Biochemist: Which surface does the binder cover? The target is peptidase M22, glycoprotease YdiC, from an unclassified Microgenomates organism, possibly just one domain.

Target: MRLYIDTSSNLSTTVSLGRKTLEIDTKESHSQVVIQSINKLLGHTPKNLSKLSEVRVNVGPGSFTGLRVGVAIANTLGFVLGIKVNGKKLLNSPPIEPKYQ

Starting binder, a 63-residue minibinder: MSEAERRREAAARELRATLRRLLPGDPERIERFVESFLRRPGEISERDLRTQLEAARRLLAAR

Modelled complex:
Amino acid sequence: MRLYIDTSSNLSTTVSLGRKTLEIDTKESHSQVVIQSINKLLGHTPKNLSKLSEVRVNVGPGSFTGLRVGVAIANTLGFVLGIKVNGKKLLNSPPIEPKYQ
Amino acid sequence: MSEAERRREAAARELRATLRRLLPGDPERIERFVESFLRRPGEISERDLRTQLEAARRLLAAR
């Protein structure tokens, strides 16, 4: 399954798993909202993380503070699970960075 | 040493520790990952290490 993370907006956070999408108002930290959304979409068990085959994350344009959080979560998942982030394996590539405008 | 340098090193140490709990069998990968953030310019390095640390801690707490 492909995980998609979009924290480019200060107002909302989008997390998609396959065909399921959650869009949540970001009244709290982006990192908390993203992790909670992943758990909800995967059924609240860490063992379901092994079903992820890749992570896609929005690197910009958008809120730089928000983008850094989404990128950090994507890099953590890619590193820990050994899966691609935006098409790159972190074993062979440095961590993904947000695009500067 | 400067206080800023101490904060950066503390963030890196905490990130290593958190990643070791998430991925205990691969200390060389962990060090390469952390080093990529340490090579960033000083103020950016600490900021990015702390953002990365928060992400790792939340993943650890969620599993």
């Amino acid at each position: 399954m492909r995980l998609y993370i979009d924290t480019s907006s200060n107002l909302s956070t989008t997390v998609s798993l396959g065909r399921k999408t959650l869009e949540i108002d970001t009244k709290e930290s982006h990192s908390q909202v993203v992790i909670q959304s992943i758990n909800k979409l995967l059924g609240h068990t860490p063992k379901n993380l092994s079903k992820l085959s890749e992570v896609r994350v929005n690197v910009g344009p958008g809120s730089f503070t928000g983008l850094r959080v989404g990128v950090a979560i994507a890099n953590t998942l890619g590193f820990v699970l050994g899966i691609k982030v935006n098409g790159k394996k972190l074993l062979n590539s440095p961590p993904i960075e947000p695009k500067y405008q | 040493m400067s206080e800023a340098e101490r904060r950066r090193e503390a963030a890196a140490r905490e990130l290593r520790a958190t990643l070791r709990r998430l991925l205990p069998g691969d200390p060389e990968r962990i060090e390469r990952f952390v080093e990529s953030f340490l090579r960033r310019p000083g103020e950016i390095s600490e900021r990015d290490l702390r953002t990365q640390l928060e992400a790792a801690r939340r993943l650890l707490a969620a599993r």

Structural biologist: A mostly helical, largely hydrophobic face. The binder's first two helices gather around target Phe79 and Val80, with the second reaching Pro95. Its third lies across target Ile35, Ala72, Ile73, Thr76 and Leu77. Target Arg68 and Glu97 add charge. Every structure and binding outcome here is a model's prediction, not a measurement.

Biochemist: Taking that as the parent sequence, is L19M/I30W/E54N a better binder?

Structural biologist: No, it's predicted to be far poorer. Binder Leu19 and Ile30 both rest against target Phe79, whereas Met19 only grazes it and Trp30 makes no lasting contact. Asn54 keeps the hydrogen bond to target Ser31, so I suspect the looser fit around Phe79.

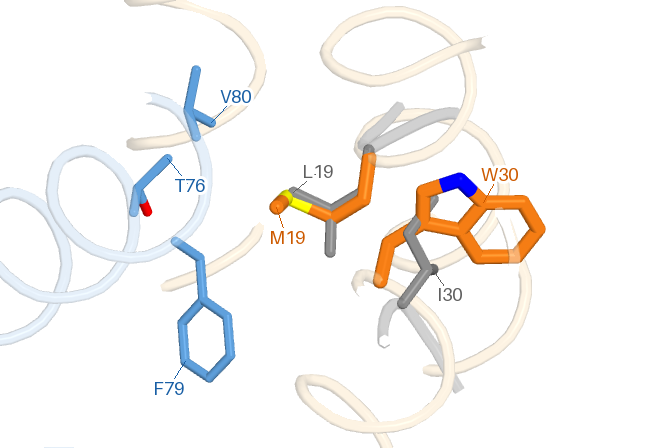
L19M and I30W near target Thr76, Phe79 and Val80, with old side chains gray, new ones orange and target residues blue. Dashes in these pictures mark polar contacts in a single prediction; the discussion ignores those that don't recur across predictions.

Biochemist: Predict the consequence of L23N/A56M/A62V for target engagement.

Structural biologist: Probably much weaker engagement, with no reliable placement of the binder. Polar Asn23 replaces a leucine covering target Phe79, while larger side chains replace alanines that skim target Thr76 and Pro46. Lost hydrophobic cover or crowding could be responsible.

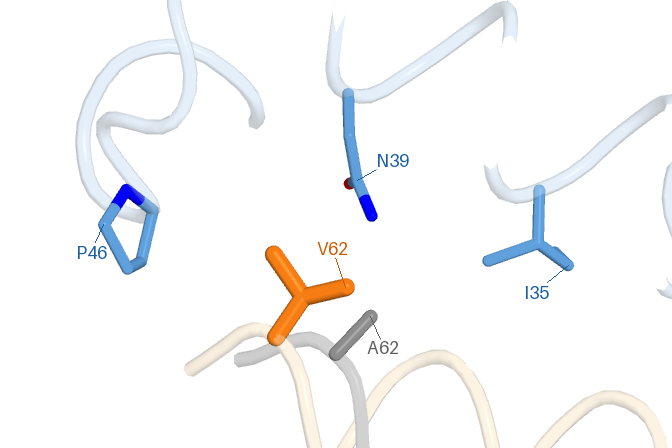
A62V beside target Ile35, Asn39 and Pro46.

Biochemist: Suppose L22Y/R40D/R47K/L59I were introduced. What would happen?

Structural biologist: Binding would likely weaken sharply. Binder Tyr22 loses the leucine's contact with target Val80, and Asp40 gives up a salt bridge to target Glu97, whose charge it now shares. Lys47 hardly reaches the target, though Ile59 still sits against target Thr76 and Leu77. The blame can't be apportioned.

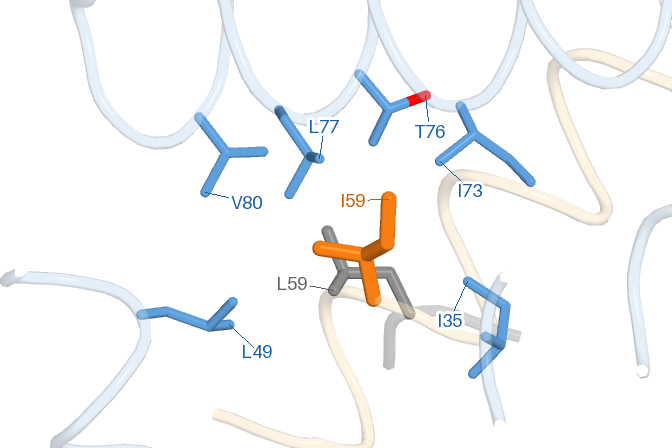
L59I among target Ile73, Thr76, Leu77 and Val80.

Biochemist: How does R29L/S36R/R58I fare against the parent sequence?

Structural biologist: It's predicted to fare worse, and the binder shifts. Leu29 stays against target Phe79 and Leu91 but cannot make arginine's hydrogen bond to the Phe79 backbone. Ile58 keeps target Ile35 while losing Ser31 and Gln32. New hydrogen bonds from binder Arg36 to the target backbone at Leu90, Leu91 and Ser93 apparently don't compensate.

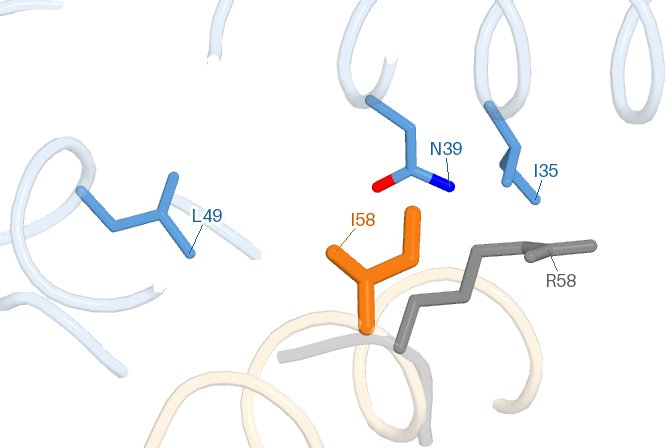
R58I near target Ile35, Asn39 and Leu49, with the old binder laid onto the new pose.

Biochemist: What's the likely effect of S36I/F37R/R47Y/Q52L?

Structural biologist: Likely a large loss in binding. In the parent sequence, Ser36 and Phe37 lie against target Pro95, Arg47 against target Phe64 and Arg68, and Gln52 hydrogen-bonds to target Ala72 and Thr76. Arginine may suit the proline ring less than phenylalanine does, but without a trustworthy pose that's conjecture.

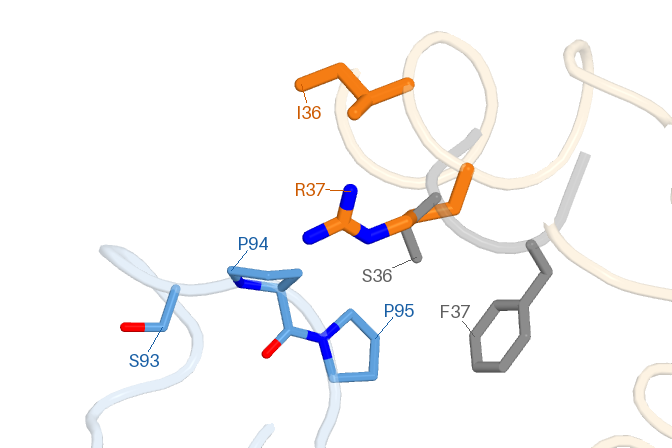
F37R and S36I near target Ser93, Pro94 and Pro95, laid onto the earlier design's pose.

Biochemist: Does L22F/R29F/D48P/A56I favour or disfavour binding?

Structural biologist: It strongly disfavours predicted binding, and the binder sits differently. Phe22 meets target Thr76 instead of Val80, and Phe29 loses the hydrogen bond to target Phe79. Ile56 gains contact with target Ile35 and Ile73, but Pro48 may distort the binder's third helix.

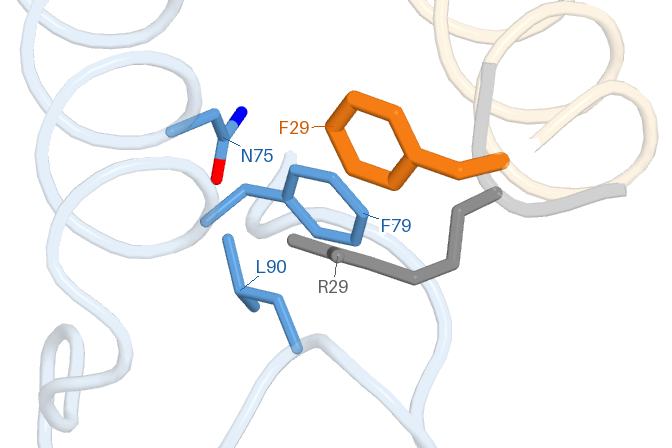
R29F near target Asn75, Phe79 and Leu90, with the old binder laid onto the new pose.

Biochemist: Is L19F/F37Y/L59F a better binder than the parent sequence?

Structural biologist: No, they're predicted to be on par. Binder Phe19 still meets target Phe79, Tyr37 adds a hydrogen bond to target Asn75, and Phe59 extends to target Leu49 and Val80. Binder Arg40 loses its salt bridge, perhaps offsetting these gains. The aromatics seem tolerated, but the parent sequence stays.

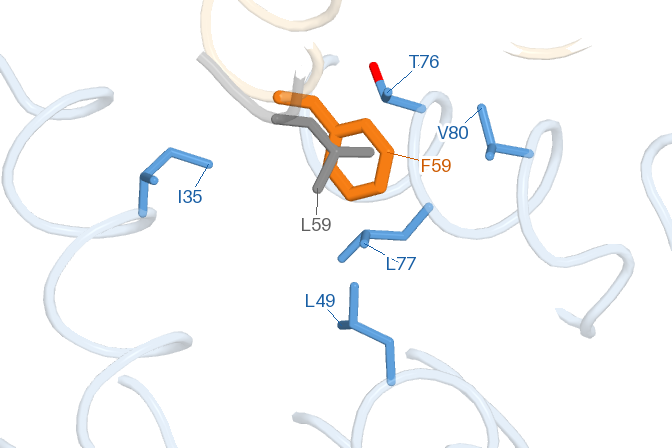
L59F among target Leu49, Thr76, Leu77 and Val80.

Biochemist: What would R40N/R47D/A55T/A56G do to engagement?

Structural biologist: Probably weaken it. Binder Asn40 and Asp47 let go of the target, sacrificing the Glu97 salt bridge and the Phe64 contact. Thr55 sits on target Thr76 and Leu77, where the alanine sat on Ala72 and Ile73. Gly56 may also make the binder's helix less stable.

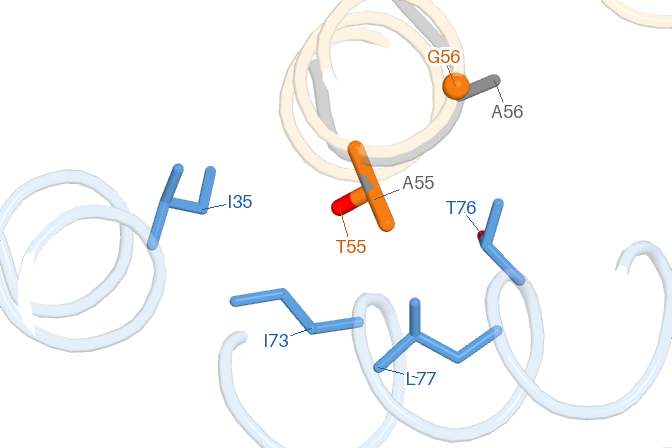
A55T and A56G near target Ile73, Thr76 and Leu77, with the old binder laid onto the new pose.

Biochemist: Suppose the binder carried F33Y/Q52K. What then?

Structural biologist: Binding would probably weaken. Tyr33 hydrogen-bonds to the target's Asn75 backbone and keeps Phe79, but binder residues 33, 36 and 37 all lose target Pro95. Lys52 drops both of the glutamine's hydrogen bonds and brings a charge near target Ala72. Either substitution could be responsible.

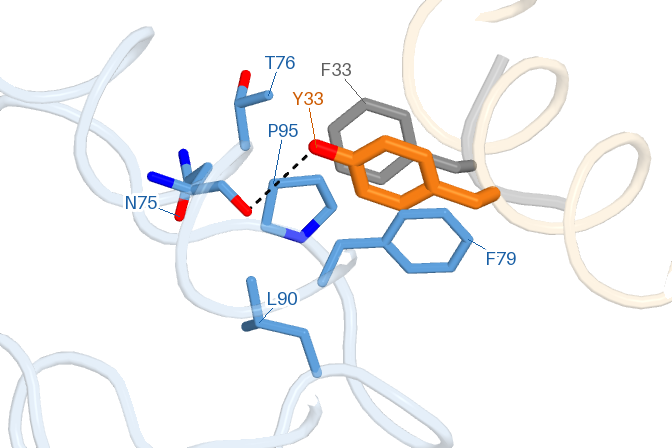
F33Y near target Asn75, Phe79 and Pro95.

Biochemist: How does R40K/Q52A compare with the parent sequence?

Structural biologist: It fares better in the prediction and becomes the parent sequence. Binder Lys40 preserves the salt bridge to target Glu97, despite lying near target Arg68. Ala52 also drops the glutamine's hydrogen bonds, so they appear dispensable. A small residue there may let the helix settle differently: binder Ile44 now contacts target Phe64 and Arg68, while binder Arg47 withdraws from that like-charged arginine.

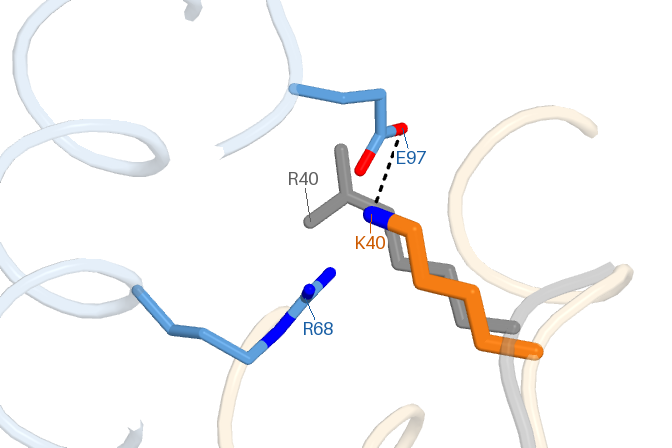
R40K beside target Arg68 and Glu97, with the old binder laid onto the new pose.

Biochemist: What's the likely effect of L23H/D48N/L59V?

Structural biologist: Likely a large loss in binding. In the current parent sequence, Asp48 forms a salt bridge with target Arg68, which neutral Asn48 cannot. The shorter Val59 loses target Leu77, though it touches Leu81. His23 trades packing on target Phe79 for hydrogen bonds to the nearby backbone, which seemingly don't make up the difference.

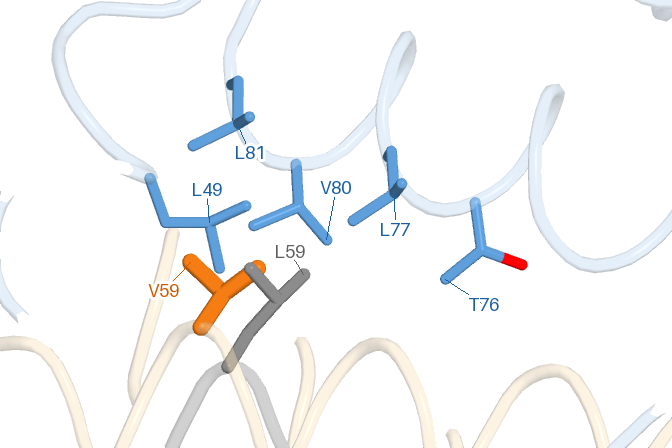
L59V among target Leu49, Leu77, Val80 and Leu81.

Biochemist: Comment on whether L22V/L59E favours binding.

Structural biologist: It's predicted to disfavour it heavily, leaving no dependable pose. Glu59 would put a charge among target Leu49, Leu77 and Val80, which is usually costly, and the shorter Val22 may fall short of target Val80.

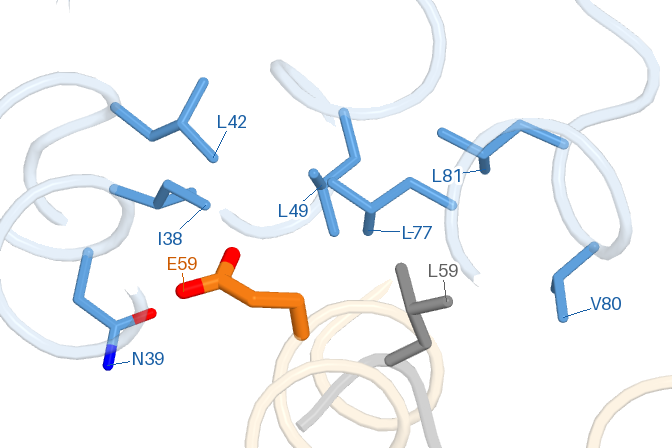
L59E near target Leu49, Leu77 and Val80, laid onto the earlier design's pose.

Biochemist: Is R47Q/A56H a better binder?

Structural biologist: No, a far poorer one by prediction, with its placement uncertain. Binder Arg47 only brushes target Thr65, and Ala56 only brushes target Thr76, so lost contacts explain little. Histidine may be too bulky: every variant enlarging position 56 does badly, though always alongside other substitutions.

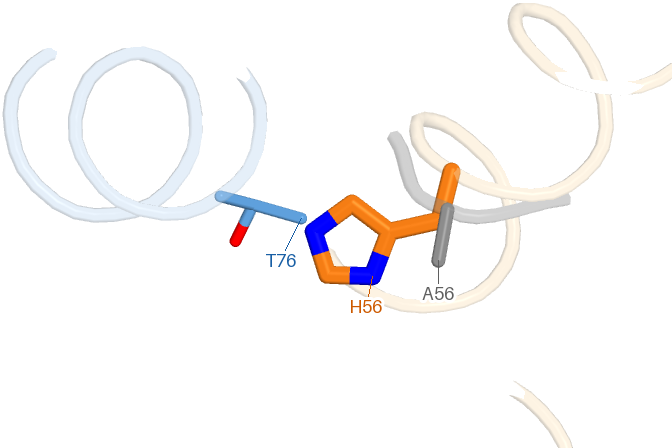
A56H beside target Thr76, laid onto the earlier design's pose.

Biochemist: Predict the consequence of A10E/F37Y/G42E/E54A.

Structural biologist: Probably stronger engagement, so all four carry forward. The contacts don't explain it: binder Glu10 and Glu42 stay off the target, Tyr37 only grazes it, and Ala54 gives up a hydrogen bond to target Ser31. Replacing Gly42 might steady the third helix, or removing Glu54 might relieve a charge beside hydrophobic target Ile35.

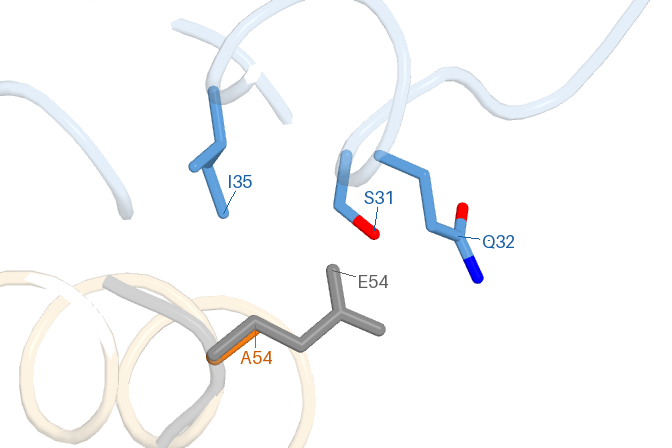
E54A near target Ser31, Gln32 and Ile35.

Biochemist: What would happen with R29W/F33Y/A54T?

Structural biologist: Binding would probably weaken greatly, and no convincing pose emerges. Binder Arg29 and Phe33 both lie against target Phe79, where a bulky tryptophan and an added hydroxyl may fit poorly. Thr54 replaces an alanine that scarcely meets target Ile35. Both variants containing Tyr33 lose ground, though neither isolates it.

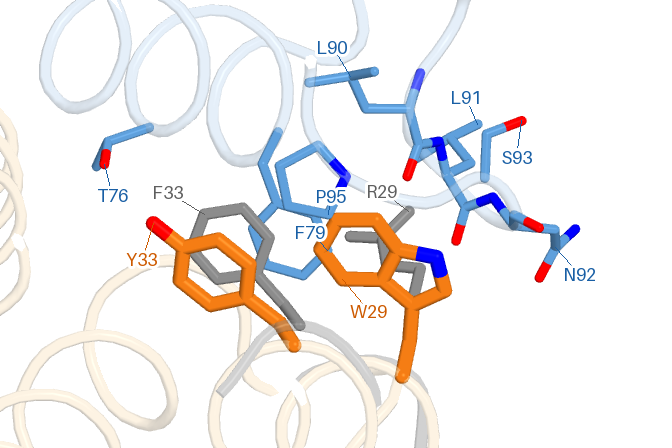
F33Y and R29W near target Phe79, Leu91 and Pro95, laid onto the earlier design's pose.

Biochemist: How does S45A/R58W/R63Q fare?

Structural biologist: Better, the model predicts, and it becomes the parent sequence. Binder Arg58 touches target Ile35 and Asn39. Trp58 gives up a hydrogen bond to Asn39 but keeps both contacts and spreads onto target Ile38, Leu42, Leu49 and Leu77. Binder Ala45 and Gln63 stay clear of the target, so the ring covering that hydrophobic patch is the likeliest cause.

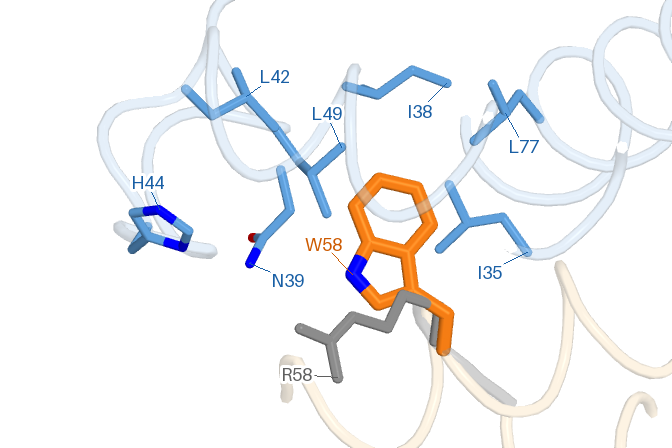
R58W among target Ile35, Ile38, Leu42, Leu49 and Leu77.

Biochemist: What's the likely effect of E3D/I44D/A52L/W58F?

Structural biologist: Likely no real change in binding, so the parent sequence stays. Binder Phe58 covers much of the same patch, losing target Leu42 and Leu77 but gaining Pro46. Asp44 exchanges contact with target Phe64 for a salt bridge to Arg68, while binder Lys40 loses its own. Leu52 fits against target Ala72, so position 52 needn't be tiny. Asp3 stays off the interface.

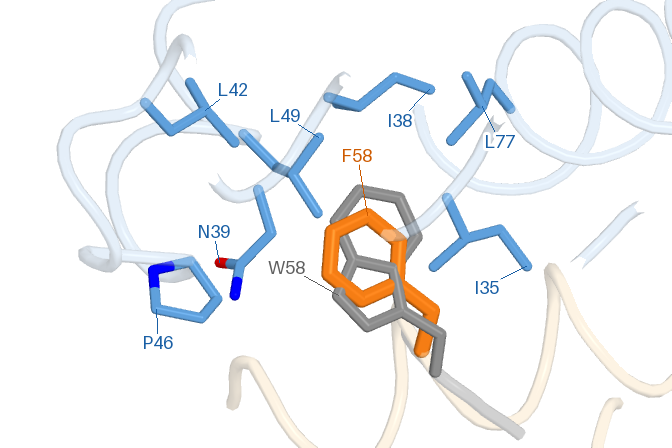
W58F among target Ile35, Ile38, Pro46 and Leu49.

Biochemist: Which design comes out best overall?

Structural biologist: The one combining R40K/Q52A, A10E/F37Y/G42E/E54A and S45A/R58W/R63Q. It has a confidently modelled interface and is predicted to bind far better than the starting binder.

Final binder: MSEAERRREEAARELRATLRRLLPGDPERIERFVESYLRKPEEIAERDLRTALAAARWLLAAQ

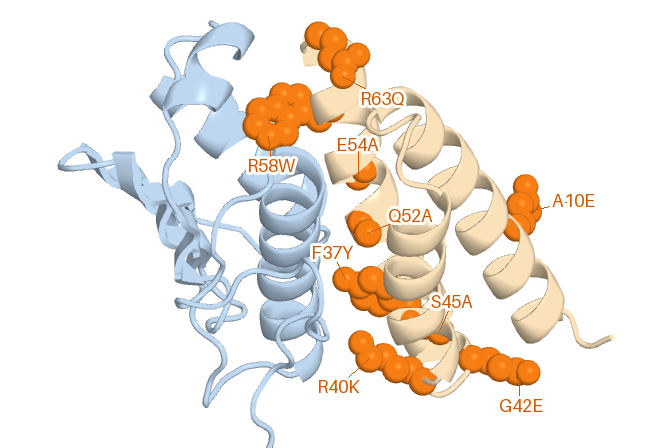
The final complex, with the target pale blue, the binder pale orange and side chains that differ from the start as orange spheres.

Biochemist: What does this target want from a binder?

Structural biologist: The predictions favour hydrophobic cover in two places. Around target Phe79 and Val80, that means binder Leu19, Leu22, Leu23, Ile30 and Phe33, with Arg29 hydrogen-bonding to the target backbone. On the target patch formed by Ile35, Ile38, Leu49 and Leu77, it means an aromatic at binder position 58, beside leucine or possibly phenylalanine at 59.

They also favour a positive residue at binder position 40 for target Glu97, Asp48 for target Arg68, Ile44 against target Phe64, and alanines at 55 and 56. Extra hydrogen bonds alone are no guide to improvement.

Since substitutions always come in groups, the cautions are inferences: avoid polar residues at binder position 23, tyrosine at 33, bulk at 56, charged or beta-branched side chains at 59, and replacing Arg29 with a hydrophobic residue.